# Antibody interface review: an archaeal MGMT family protein

The target is an MGMT family protein from a Thermoproteota archaeon. Its site is a largely hydrophobic helix flanked by loops that carry aromatic side chains, and the binder is an antibody Fv.

Target sequence: MYVKLARHPREKFWSALLLISAIPRGRVTTYGELARALGTSPRAAGNYASRNPFPLIVPCHRVIRSDMRIGGYSYGPIVKASILMAEGIHVEFDTGKVDPSKVVRAEDLMRLRRVLGVVGYE

Starting Fv: VH: EVQLVESGPALVKPTQTLTLTCSFSGFSPDDPVLIISWIRQPPGKALEWLALILDILGFRYITYSSSLKTRLTISKDTSKSQVVLTMTNMDPVDTATYYCARVKVGKSDEDRAMDLWGRGTLVTVSS VL: QPVLTQPPSASGTPGQRVTISCSGSSSNLGKLYVSWYQQVPGTAPKLLIYGDNKRASGVPDRFSGSKSATSASLAISGLQSEDEADYYCAATGRYTLNYVVFGGGTKLTVL

Residues are numbered sequentially along each chain, not by an antibody scheme. All structures and changes in binding described here are predictions, not measurements.

At the start, heavy-chain CDR-H1 and CDR-H2 together cover target Leu56, Tyr75 and the helix from Val79 to Met85. CDR-H3 meets target Ile78, while the light chain lies mainly against the target loop from Phe93 to Gly96. Each candidate is built on the best design so far, called the template, and compared with it.

## CDR-H2 and the CDR-H3 rim

Heavy-chain Phe59→Met + Lys107→Gly scores far below the starting template. Beforehand, Phe59 rests against target Leu56, and Lys107 grazes target Ser74, Gly76 and Pro77. The candidate cannot be placed on the target reliably, so there are no new contacts to interpret. Losing the ring or loosening CDR-H3 with glycine could each be responsible, and both edits are dropped.

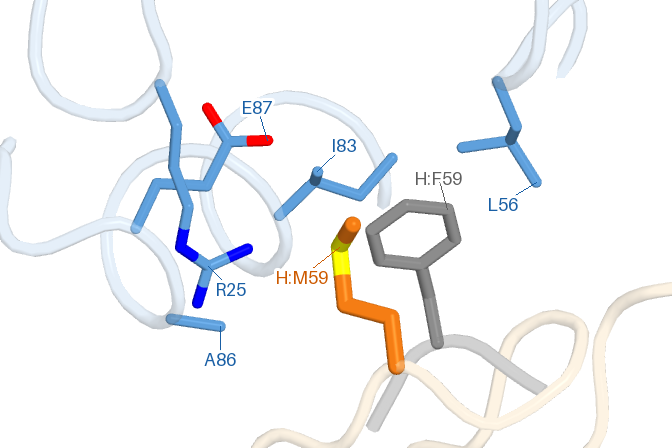
Heavy-chain Phe59→Met, with the old side chain in gray, the new one in orange, and target residues including Leu56, Ile83 and Ala86 in blue. Dashes in these pictures mark polar contacts in a single prediction; the text counts only contacts that most of the models share.

With heavy-chain Gly106→Ser, computed binding is essentially unchanged. Glycine skims target Tyr75, Gly76 and Pro77, and serine stays just as marginal beside the latter two. Heavy-chain Glu110 picks up a contact with target Pro77 to no evident benefit, and the template stands.

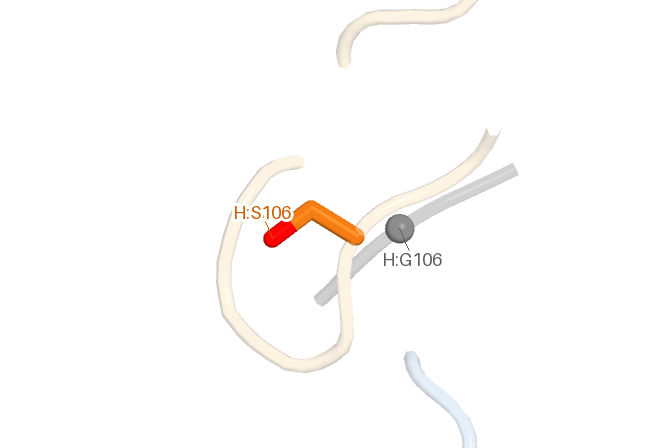
Heavy-chain Gly106→Ser, with no target residue near enough to be drawn.

Heavy-chain Asp109→Thr outperforms the template in silico and is carried forward. Aspartate only brushes target Pro77, whereas threonine settles against it, plausibly because an uncharged side chain with a methyl group suits the proline ring. Elsewhere, light-chain Arg94 gains contact with target Asp94 as light-chain Lys31 loses its salt bridge to that residue, so the cause need not be purely local.

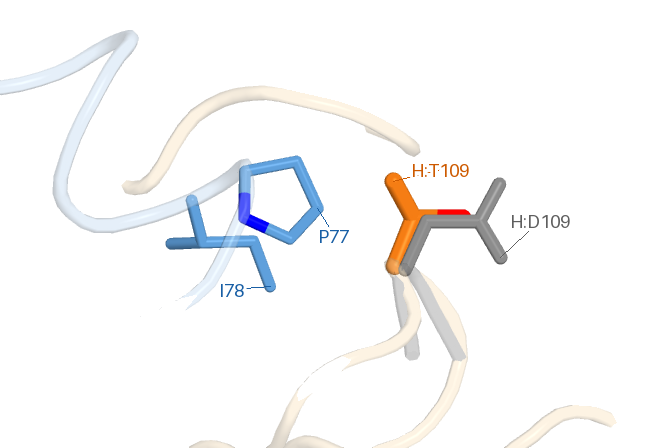
Heavy-chain Asp109→Thr beside target Pro77 and Ile78.

## The face of the helix

The candidate with heavy-chain Tyr61→Gln is expected to be a weaker binder. Tyrosine lies against target Ser82 and Ala86. Glutamine stays on Ser82 and forms a hydrogen bond to it, but no longer reaches Ala86. Heavy-chain Leu54 and Val105 also lose target Val79 and Ile78, respectively. The polar bond apparently cannot replace the ring's broad coverage of the helix, and tyrosine stays.

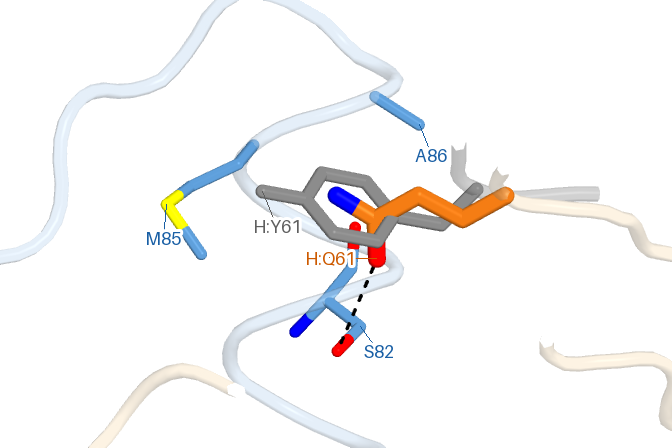
Heavy-chain Tyr61→Gln with target Ser82, Met85 and Ala86.

Heavy-chain Val33→Ser is predicted to destabilize the complex. Valine touches target Tyr75 and Val79, while the smaller, polar serine makes no lasting contact. Heavy-chain Ile56, Tyr61 and Val105 lose contacts too, which suggests that the valine supports a wider nonpolar patch. Heavy-chain Leu57 reaches target Tyr75 and the light-chain Lys31 salt bridge returns, but these do not compensate, and the edit is discarded.

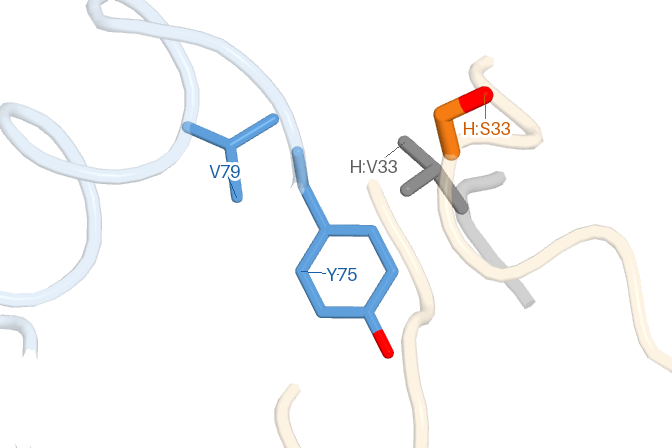
Heavy-chain Val33→Ser next to target Tyr75 and Val79.

## The loops on either side of the helix

Light-chain Gly93→Met scores level with the template. Methionine turns a glancing approach to target Phe93 into a full contact, while heavy-chain Ile56 takes over from Leu54 against target Val79. Extra surface on Phe93 does not seem sufficient by itself, and the edit is not kept.

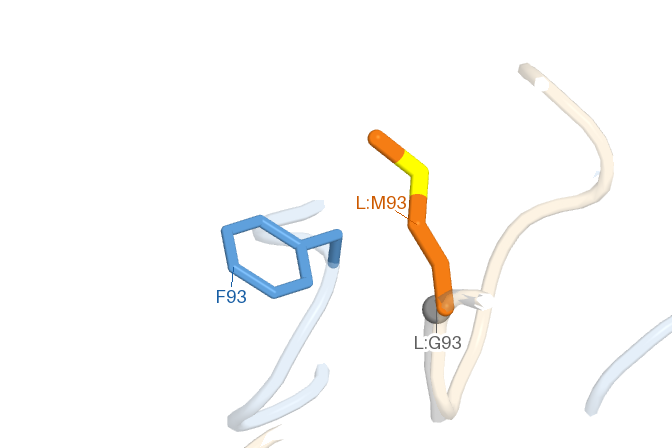
Light-chain Gly93→Met beside target Phe93.

With heavy-chain Ile56→Phe + Arg112→Tyr, computed binding goes up, and this candidate becomes the template. Isoleucine reaches target Leu56 and Tyr75; phenylalanine keeps both and adds Tyr73, Val79 and Ile83. Heavy-chain position 112 meets target Ile78 as either arginine or tyrosine.

The rest of CDR-H2 adjusts: Leu57 moves from target Leu56 to Pro55, Phe59 gains target Ser82, and Leu54 and Tyr61 give up target Val79 and Ala86. The larger ring probably fills the hydrophobic space between helix and loops more completely, although this candidate cannot divide the credit between its edits.

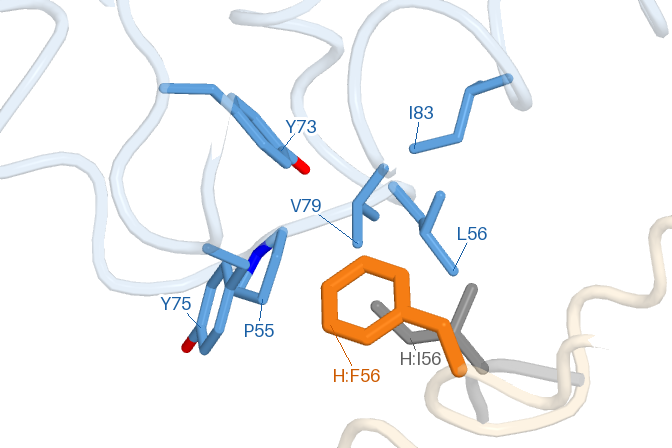
Heavy-chain Ile56→Phe among target Pro55, Leu56, Tyr73, Tyr75, Val79 and Ile83.

## CDR-L3 and the heavy-chain loops

Light-chain Tyr95→Phe + Thr96→Leu underperforms in silico. Tyrosine spans target Ile70, Pro77 and the stretch from Phe93 to Gly96, while phenylalanine retains only Ile70 and Gly96 and adds Ala81. The backbone hydrogen bonds from light-chain positions 94 and 95 to target Phe93 disappear, and heavy-chain Phe59 and Tyr61 lose target Leu56 and Met85. Leucine meets target Met85 and Phe93 just as threonine does. The missing hydroxyl or the added bulk may shift CDR-L3, and neither edit is retained.

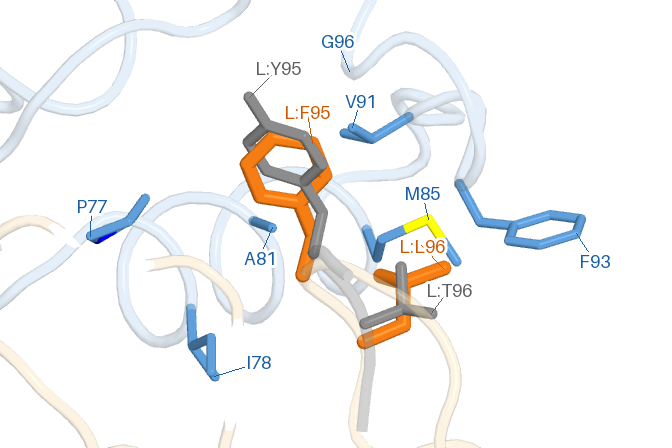
Light-chain Tyr95→Phe + Thr96→Leu with target residues including Ala81, Met85, Phe93 and Gly96.

Heavy-chain Thr109→Leu + light-chain Leu97→Ser scores below the template and is set aside. Thr109 only skirts target Pro77 in this template, and leucine makes fuller contact. Serine, however, almost lets go of target Ile78, which heavy-chain Val105 also loses. Uncovering that hydrophobic side chain is a likely cost, though the edits are not tested separately.

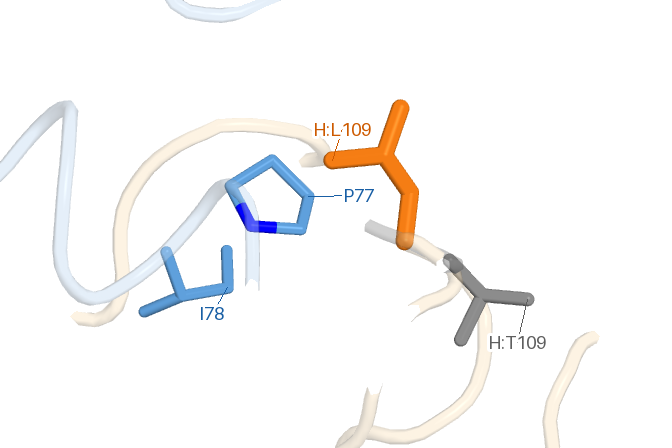
Heavy-chain Thr109→Leu near target Pro77 and Ile78.

Heavy-chain Pro32→Leu + light-chain Arg94→Gly makes no appreciable difference to predicted binding, so the template stays. Leucine meets target Tyr75 as proline does, although heavy-chain Val33 slips off that ring. Glycine gives up arginine's contact with target Asp94 but preserves the hydrogen bond to target Phe93, a backbone interaction that needs no side chain.

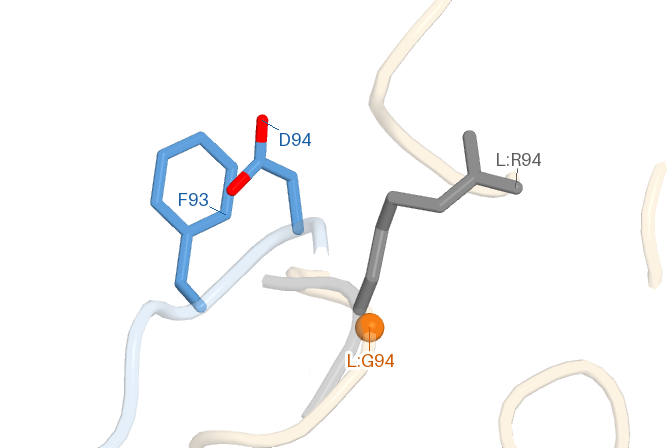
Light-chain Arg94→Gly alongside target Phe93 and Asp94.

The candidate combining heavy-chain Phe56→Asn + light-chain Tyr95→Phe is expected to be a much weaker binder and is rejected. Asparagine holds none of the ring's contacts with target Leu56, Tyr73, Tyr75, Val79 and Ile83, and neighboring contacts rearrange. Light-chain Phe95 loses target Pro77 but this time keeps the other contacts and the backbone hydrogen bond. That contrast points to the small polar residue in a hydrophobic space as the larger problem, without proving it.

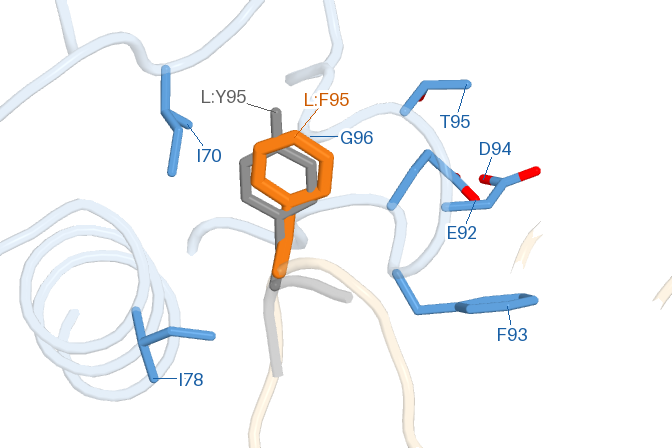
Light-chain Tyr95→Phe with target Ile70, Ile78 and the loop from Glu92 to Gly96.

## The two ends of the helix

With heavy-chain Phe59→Val, computed binding goes down. Phenylalanine bridges target Leu56 and the helix residues Ser82, Ile83 and Ala86, whereas valine reaches only Leu56. New contacts from heavy-chain Leu54 and Leu57 and light-chain Thr96 do not make up the difference. The position appears to need reach and shape as well as hydrophobicity, and phenylalanine remains.

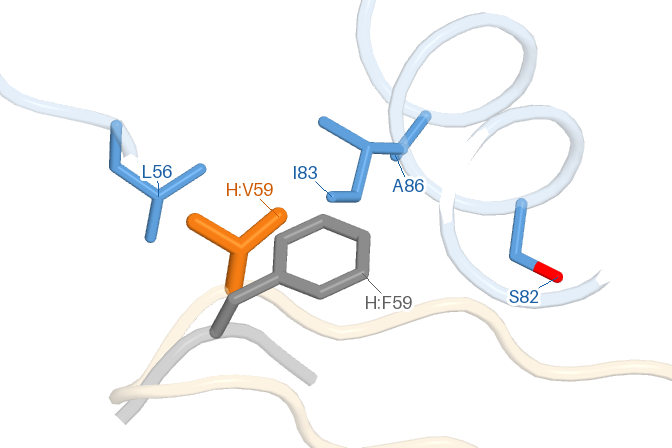
Heavy-chain Phe59→Val with target Leu56, Ser82, Ile83 and Ala86.

Heavy-chain Thr109→Asp, a return to the starting residue, performs about as well as the template in silico. Both side chains lie at the fringe of target Pro77. Threonine is kept, but its earlier advantage seems to depend on the surrounding design.

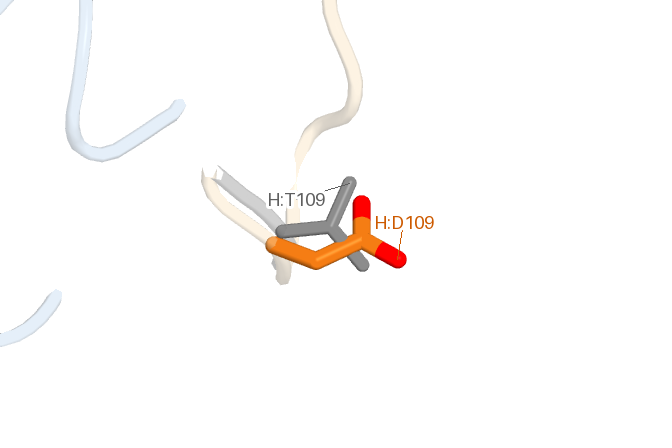
Heavy-chain Thr109→Asp, with no target residue within drawing range.

## The Phe93 loop and the Tyr75 patch

Light-chain Tyr33→Ser + Gly93→Pro is predicted to stabilize the complex, and both edits enter the template. Position 33 has no persistent target contact before or after. Proline sits against target Phe93, which glycine hardly reaches. Meanwhile, light-chain Arg94 loses target Asp94, and light-chain Tyr95 loses its backbone hydrogen bond to target Phe93.

Methionine at light-chain position 93 also reaches that ring, without benefit, so the contacts alone do not explain this result. Proline may hold CDR-L3 in a favorable shape, or the serine may help indirectly.

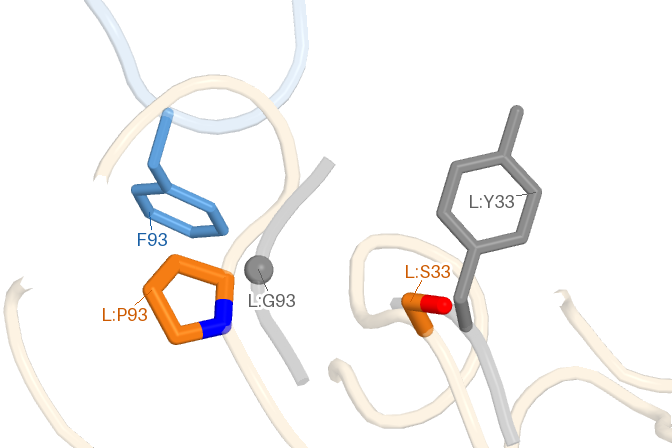
Light-chain Tyr33→Ser + Gly93→Pro, shown with target Phe93.

Heavy-chain Phe56→Ile + light-chain Tyr95→His scores far below the template and is not adopted. Isoleucine keeps target Leu56 and Tyr75 but loses Tyr73, Val79 and Ile83. Histidine restores the backbone hydrogen bond to target Phe93 and adds a bond to the backbone of Asp94, yet loses Ile70 and Pro77. Each edit's share is unknown, but added hydrogen bonds again appear unable to offset lost nonpolar contact.

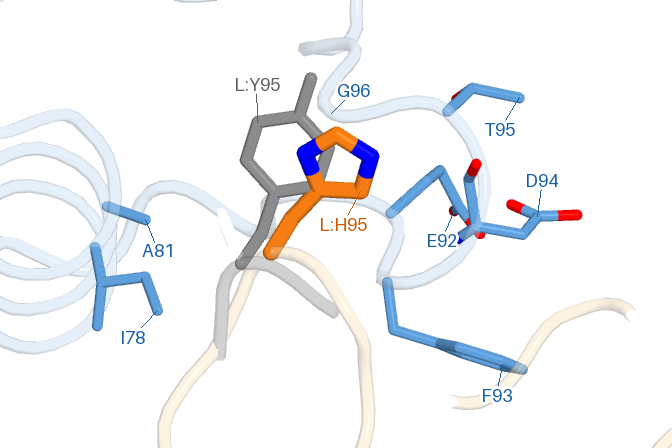
Light-chain Tyr95→His with target Ile78, Ala81 and the loop from Glu92 to Gly96.

## The interface as a whole

The best design carries heavy-chain Ile56→Phe + Asp109→Thr + Arg112→Tyr and light-chain Tyr33→Ser + Gly93→Pro. It is expected to be a much stronger binder than the starting Fv, and its interface is modelled with confidence.

Final Fv: VH: EVQLVESGPALVKPTQTLTLTCSFSGFSPDDPVLIISWIRQPPGKALEWLALILDFLGFRYITYSSSLKTRLTISKDTSKSQVVLTMTNMDPVDTATYYCARVKVGKSTEDYAMDLWGRGTLVTVSS VL: QPVLTQPPSASGTPGQRVTISCSGSSSNLGKLSVSWYQQVPGTAPKLLIYGDNKRASGVPDRFSGSKSATSASLAISGLQSEDEADYYCAATPRYTLNYVVFGGGTKLTVL

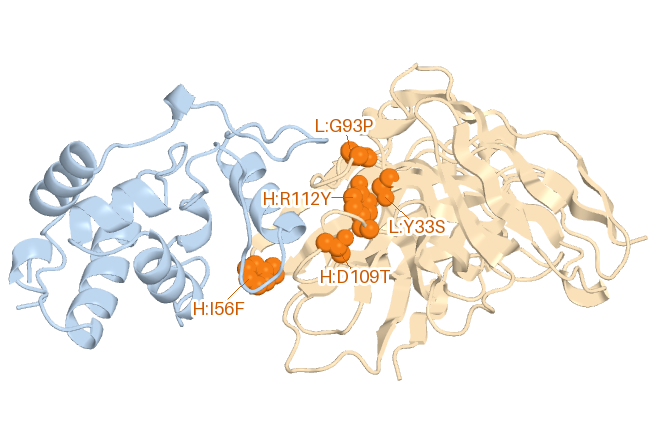
The whole final complex, with the target in pale blue, the binder in pale orange, and side chains that differ from the start as orange spheres.

The predictions favor broad hydrophobic coverage of the helix and its flanking loops. On the heavy chain, that means aromatic rings in CDR-H2: Phe56 between target Tyr75 and the helix, Phe59 spanning target Leu56 and Ala86, and Tyr61 along target Ser82. They also favor nonpolar heavy-chain Val33 and, less certainly, keeping target Ile78 covered by light-chain Leu97 and heavy-chain Val105 and Tyr112.

Against the target's Phe93 loop, the preferred light-chain arrangement is Pro93, Tyr95 and Thr96, with a backbone hydrogen bond from position 94 and with Ser33 in CDR-L1, though this evidence comes from paired edits. Heavy-chain positions 32, 106 and 109 and the side chain at light-chain position 94 look more tolerant. The predictions argue against shrinking the CDR-H2 rings, putting small polar residues on hydrophobic patches, or trading broad nonpolar contact for a hydrogen bond.